Reading a minibinder's interface with FadD13

The binder covers a mixed surface on FadD13, a long-chain-fatty-acid–CoA ligase from Actinomycetes. Helices, strands and loops all contribute, setting greasy side chains and exposed backbone among charged residues. The structures and effects described here come from computational prediction rather than measurement, and real binding may differ.

Target sequence: MRIAGRIKDLVVRGGENISPREIEELLHTHPDIVDGHVIGVPDAKYGEELMAVVKLRNDAPELTIERLREYCMGRIARFKIPRYLWIVDEFPMTVTGKVRKVEMRQQALEYLRGQQ

Starting binder sequence: DDEEKEGEEEIELLYRNFIKKALKELEDAENMSDKEKAKLYIKILNSAKKLAKRIKALAEKDPDIDKYYAKLMISYIFGFVEPVKERLKELANQ

In silico complex, binder last:
Amino acid sequence: MRIAGRIKDLVVRGGENISPREIEELLHTHPDIVDGHVIGVPDAKYGEELMAVVKLRNDAPELTIERLREYCMGRIARFKIPRYLWIVDEFPMTVTGKVRKVEMRQQALEYLRGQQ
Amino acid sequence: DDEEKEGEEEIELLYRNFIKKALKELEDAENMSDKEKAKLYIKILNSAKKLAKRIKALAEKDPDIDKYYAKLMISYIFGFVEPVKERLKELANQ
């Protein structure tokens, strides 16, 4: 029996709870992505939208949201394809080495405001 | 796996239920008159304010709830309802 993710990690998009795990598994198949996580950010139409937060390998070419979405098209349901992409050097971590998605969500708000 | 604090899980559930209910109400309102839409928008905005106050109170009572996390969830609530607030202003100006 697989253990479901924490409720804090679910993304509420369009009134549906989306588990990021399927999307994250797809991101990890991308040859330039070392590690990737999916979070929800506030969205006017859907409540929350999906953001991919990824660390690229050191010599990776530029990855844009358009190229990421092209990679995802046909491999996952369209409504699960991230709307936003944030390339990071490091993820916020707990003392045990796990990603702190609550802190990542906060940092994402700051990132999006800086993209205006 | 990571330990999830019970009080923060409660805040997440309250937030997610608010979002789900509000989205459904907004979708159902597409056929409403402007007067009925305005009443709904006011109801949603008031619910957001009440929820924000409840989250703040929960964080003040429970020292294990990170106040920064509570602030984040309040920010997410108001980020979601901002378009509702703008739509209400547009209706009031007609």

The 94-residue binder meets this surface with two helices. Helix 1 runs past target I7, K8, L10 and V12, while helix 3 lies against target V102, R105, Q106 and L109 and the stretch from G40 to G47. Every edit is to the binder, and each trial is compared with the baseline, the best design so far.

Trial 1. Problem: Is the M73W/F80N variant a stronger or weaker binder than the baseline? Solution: Much weaker, by prediction. Binder M73 only grazes target R105, and binder F80 rests on target G47. With both edits, the binder cannot be placed reliably. Added bulk at 73 or the lost ring at 80 could be responsible.

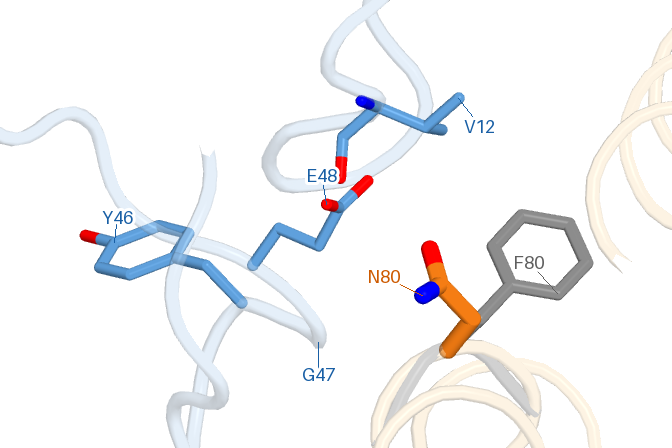
F80N near target V12, Y46, G47 and E48, with the old side chain gray, the new one orange and target residues blue. These views use one predicted model apiece and draw its polar contacts as dashes; the discussion ignores those that don't recur across predictions.

Trial 2. Problem: Imagine a binder that differs from the baseline only by L72F. How would its affinity compare? Solution: Predicted affinity is far lower. Binder L72 nestles among target V102, R105 and Q106, and the variant has no dependable binding arrangement. Both side chains are hydrophobic, so the ring is probably the wrong size or shape.

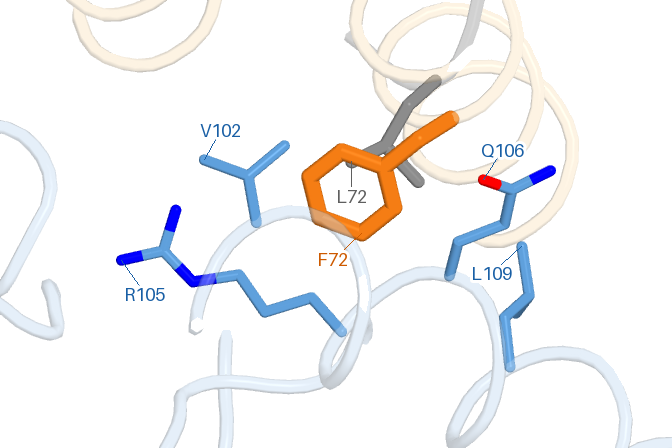
L72F beside target V102, R105, Q106 and L109.

Trial 3. Problem: Is E4D a gain or a loss for binding? Solution: Seemingly a wash, as modelled. Binder E4 leans on target K8, whereas the shorter aspartate hydrogen-bonds to the backbone of target G5. One contact may offset the other, and the baseline stays.

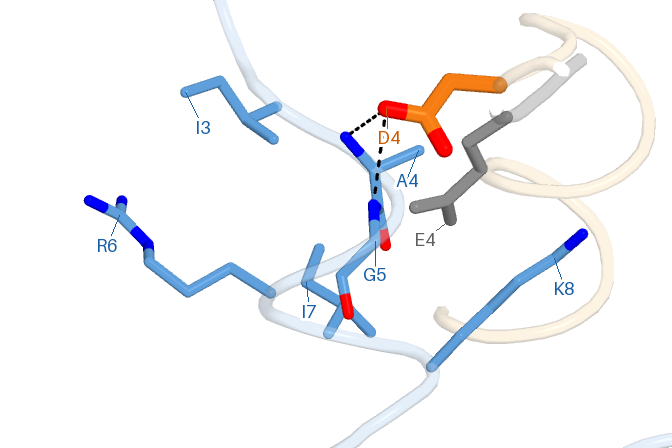
E4D along the target stretch from I3 to K8.

Trial 4. Problem: Does E9G make a stronger or weaker binder? Solution: Neither, as it is predicted to be about on par. Binder E9 lies against target I7, which glycine hardly reaches, and binder L23 gains contact with target G47. The glutamate seems to contribute little, and the edit is not kept.

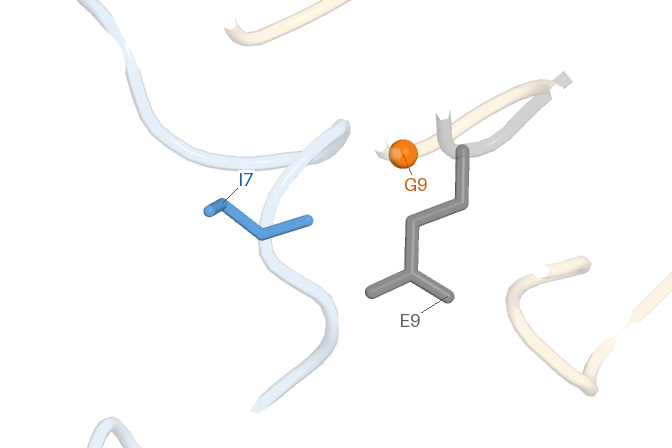
E9G next to target I7.

Trial 5. Problem: Suppose the only edit is E12Y. How would affinity compare? Solution: It is predicted to be far higher. Binder E12 touches target K8 and forms a salt bridge with target R105. Tyrosine instead covers target I7, L10 and V12 and hydrogen-bonds to target N17. Its neighbors adjust: binder E4 takes over contact with target I7 from binder R16, and binder Y15 reaches target V12. Burying this greasy patch is probably worth more than the salt bridge. E12Y joins the baseline.

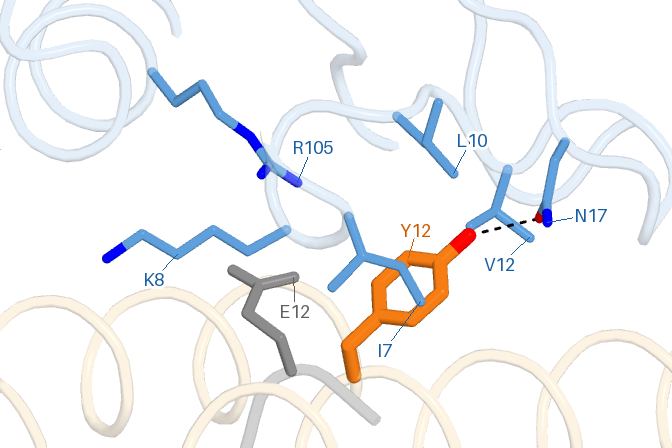
E12Y among target I7, K8, L10, V12, N17 and R105.

Trial 6. Problem: Would you call D2E/S75K a gain or a loss? Solution: A large predicted loss. Binder D2 forms a salt bridge with target K98, and binder S75 just brushes target L109. The variant settles into no convincing position. A long, charged lysine may sit poorly beside that leucine, but the two edits cannot be judged apart.

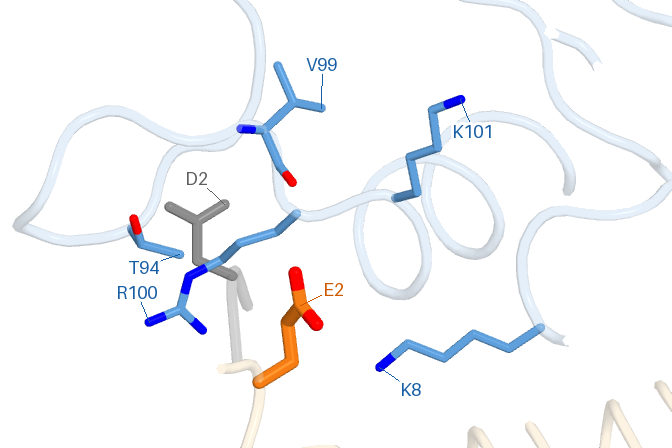
D2E with target K8, T94, V99, R100 and K101.

Trial 7. Problem: Is D2N/K20L stronger or weaker than the baseline? Solution: Much weaker in the model. Asparagine gives up binder D2's salt bridge to target K98 and finds no lasting partner. Binder K20 touches target G15, while the leucine meets target V12, and the whole binder sits differently. Either lost charge might have helped set its orientation.

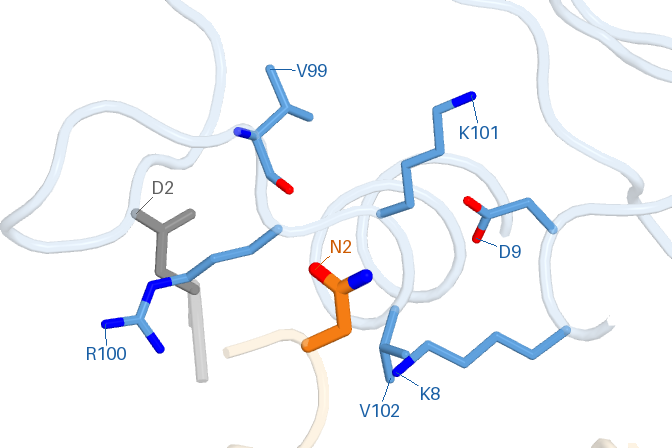
D2N with target K8, D9 and V99 through V102.

Trial 8. Problem: Picture the baseline with Y76R alone. What happens to affinity? Solution: It is expected to fall sharply. Binder Y76 fits among target G40, V41, P42, E48, R105 and L109, hydrogen-bonding to the G40 backbone and to R105. Arginine still touches target R105, pairs with E48 and bonds to the L10 backbone, but leaves V41, P42 and L109. Binder Y15, R16 and Y69 lose contacts too. The new polar links apparently cannot replace the nonpolar packing.

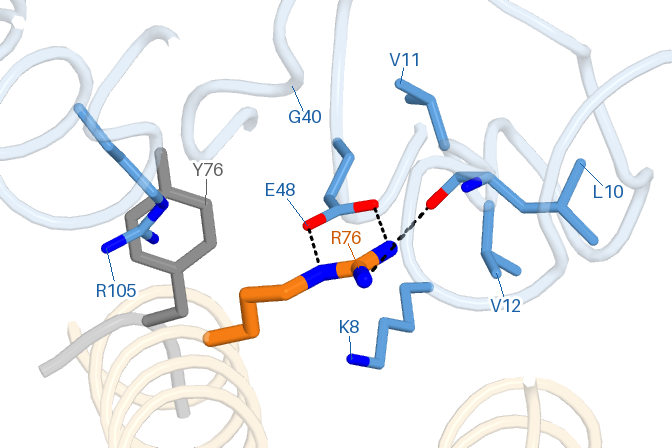
Y76R among target L10, V12, G40, E48 and R105.

Trial 9. Problem: Does Y76F count as a gain or a loss? Solution: A loss, the prediction suggests. Phenylalanine keeps the tyrosine's neighbors but, lacking the hydroxyl, drops the hydrogen bonds to target G40 and R105. Perhaps a rigid ring suits this partly polar site less well without an anchored tip.

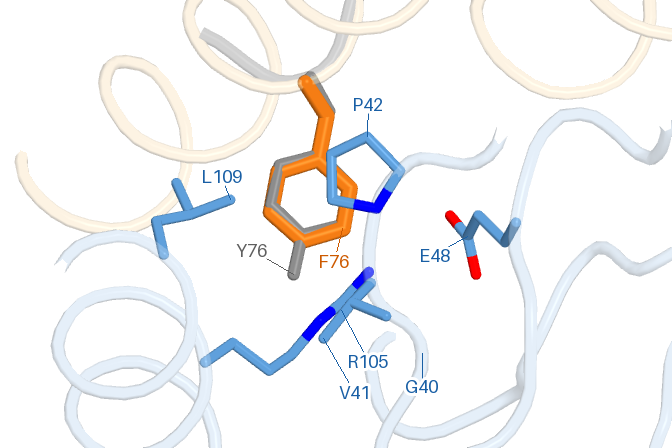
Y76F among target G40, V41, P42, E48, R105 and L109.

Trial 10. Problem: Is the S75E variant a stronger or weaker binder? Solution: Far weaker, as computed. Binder S75 makes only glancing contact with target L109, yet with glutamate the binder's placement becomes uncertain. So faint a contact does not explain the drop, though the position may be intolerant of long, charged side chains.

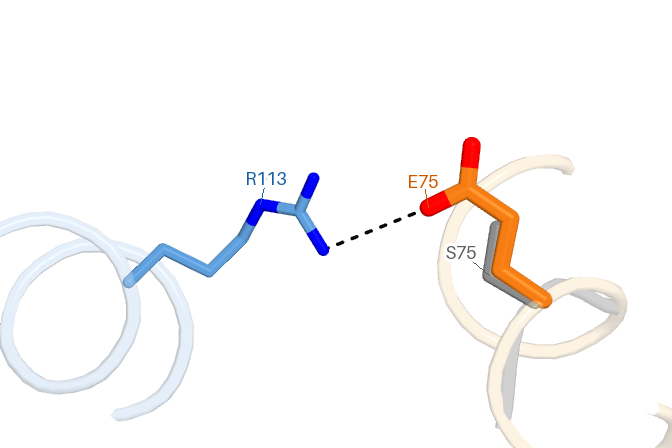
S75E with target R113.

Trial 11. Problem: Imagine changing nothing but L23P. How would affinity compare? Solution: Modelled affinity is far lower. Binder L23 sits against target G14 and Y46. Proline holds no steady contact, and the binder adopts a different pose. Proline lacks the backbone hydrogen that a helix uses for bonding, so it may distort helix 1 as well.

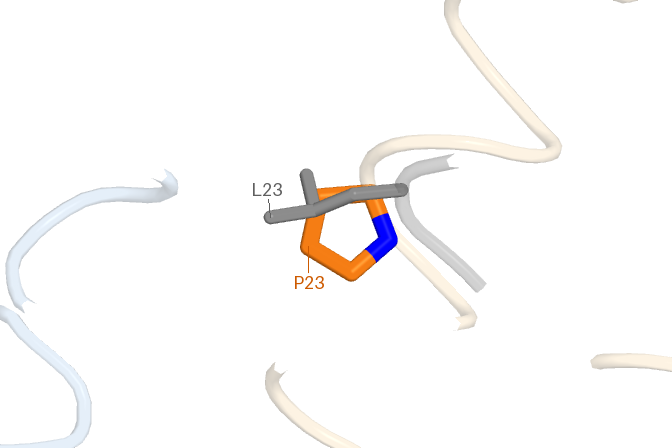
L23P on the binder, with no target residue close enough to draw.

Trial 12. Problem: Is E4W a gain or a loss, in your view? Solution: Seemingly a heavy loss in predicted binding. In this baseline, binder E4 lies along target R6 and I7 and hydrogen-bonds to the I7 backbone. With tryptophan, no trustworthy complex emerges. Since aspartate was tolerated earlier, the position may prefer something smaller and acidic.

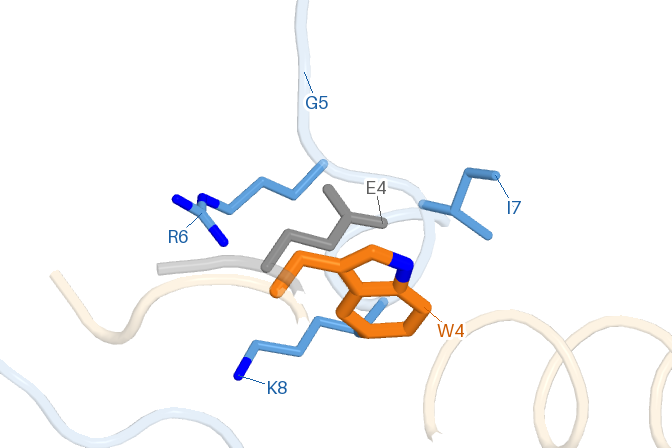
E4W beside target G5, R6, I7 and K8.

Trial 13. Problem: Does Y76M bind more strongly or more weakly than the baseline? Solution: More strongly, by prediction. Methionine forgoes the tyrosine's hydrogen bonds but keeps contact with target V41, P42, E48 and L109, and binder L23 picks up target G47. Those bonds therefore look dispensable, and a flexible nonpolar chain may fit where phenylalanine's ring does less well. Y76M joins E12Y in the baseline.

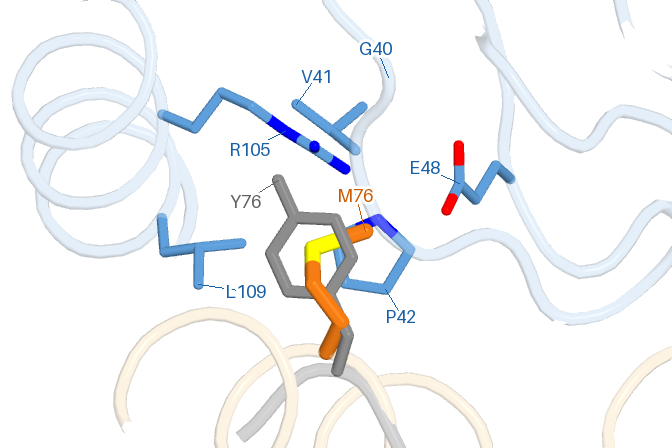
Y76M among target G40, V41, P42, E48, R105 and L109.

Trial 14. Problem: Take a version with E8T/K20H. Where would its affinity stand? Solution: Far below the baseline's, according to the model. Salt bridges from binder E8 to target K8 and from binder K20 to target E16 both disappear. Threonine finds no stable partner, and histidine only skims target V12, which binder Y15 no longer contacts. The charge pairs probably matter, though their shares are unknown.

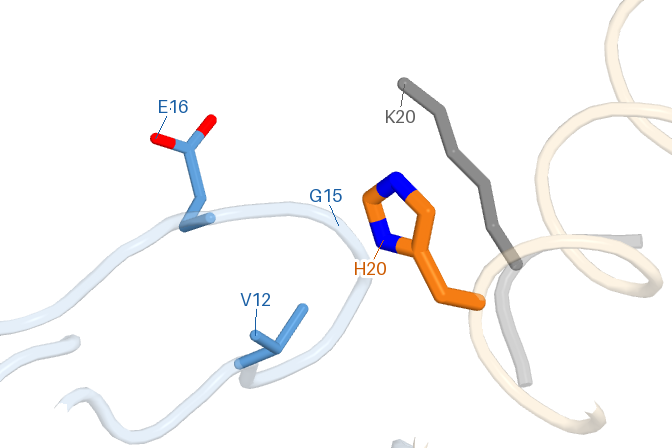
K20H near target V12, G15 and E16.

Trial 15. Problem: Would E3Q/R16N be a gain or a loss? Solution: A predicted loss. Binder position 3 has no regular target contact either way. Binder R16 spans target V12 and N17, but asparagine reaches only V12. Binder Y12 also loses its hydrogen bond to target N17, and binder Y15 its contact with target V12. Shortening residue 16 is a plausible cause, though it is not tested alone.

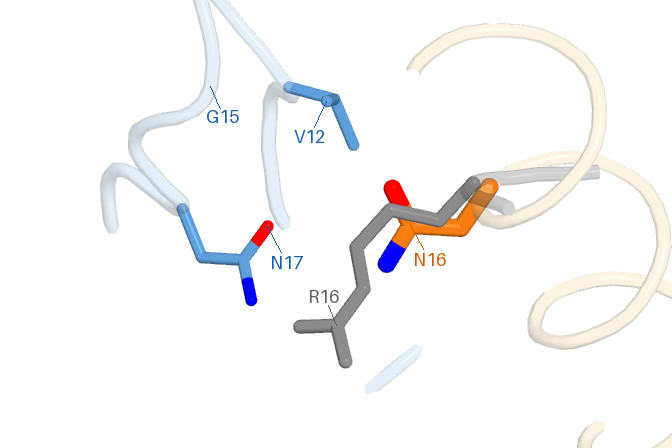
R16N near target V12, G15 and N17.

Trial 16. Problem: Is R16K/G79A a stronger or weaker binder? Solution: Neither, with computed binding about level. Lysine keeps the arginine's contacts with target V12 and N17 and adds a hydrogen bond to N17. Alanine settles against target P42, which glycine scarcely met. Contacts lost by binder E4 at target R6 and K8 may cancel these gains, and the baseline is unchanged.

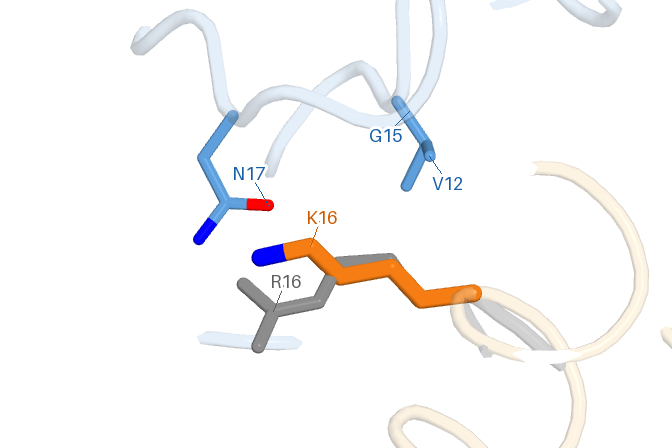
R16K near target V12, G15 and N17.

Trial 17. Problem: Imagine the baseline with Y12F/Y68D. How would its affinity compare? Solution: It is expected to be higher. Phenylalanine still covers target I7, L10 and V12, without the hydrogen bond to N17. Binder Y68 hardly meets target V102, whereas D68 makes a backbone hydrogen bond to target Q106. The ring at 12 seems to matter more than its hydroxyl, but either edit could supply the gain. Both are carried forward.

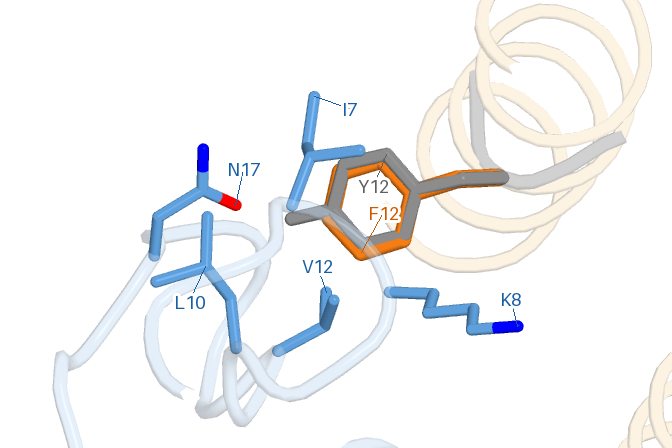
Y12F among target I7, K8, L10, V12 and N17.

Trial 18. Problem: Is K71T a gain or a loss for binding? Solution: Seemingly neither, in the prediction. Lysine and threonine both just graze target Q106, which suggests a peripheral position. Binder L23 loses contact with target G47 at no evident cost, and the baseline stays.

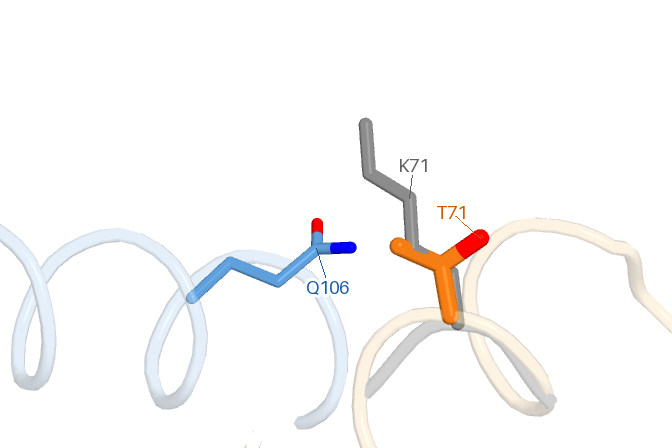
K71T next to target Q106.

The best design overall comes from trial 17. It differs from the start by E12F/Y68D/Y76M and is predicted to bind far better, with a confidently modelled interface.

Final binder sequence: DDEEKEGEEEIFLLYRNFIKKALKELEDAENMSDKEKAKLYIKILNSAKKLAKRIKALAEKDPDIDKDYAKLMISMIFGFVEPVKERLKELANQ

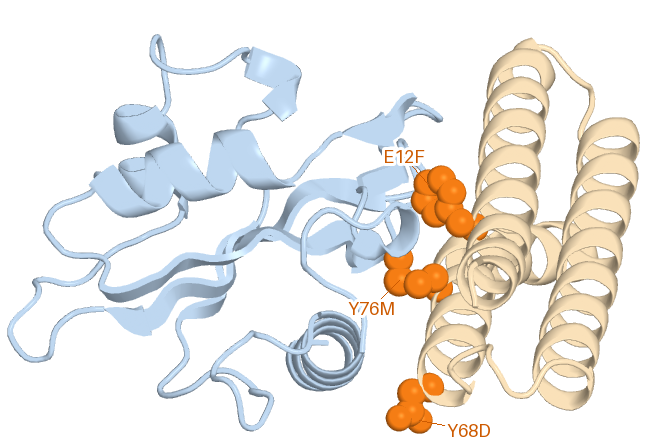
The whole final complex, with the target pale blue, the binder pale orange and the side chains that differ from the start as orange spheres.

So what does this target want? On binder helix 1, the predictions favor an aromatic ring at 12 over target I7, L10 and V12. Around it, they lean toward keeping a long, positive side chain at 16, an acid at 8 and lysine at 20, though that evidence comes from paired edits. Binder L23 covers target G14 and Y46, and binder Y15, never edited, hydrogen-bonds to target E48.

On helix 3, they favor leucine at 72 against target V102, R105 and Q106, and a flexible nonpolar methionine at 76 against target V41, P42 and L109. Aspartate at 68 and phenylalanine at 80 belong to the best design, although neither is tested alone. The predictions argue against giving the binder proline at 23, tryptophan at 4, phenylalanine at 72, a long charged residue at 75, or arginine or phenylalanine at 76.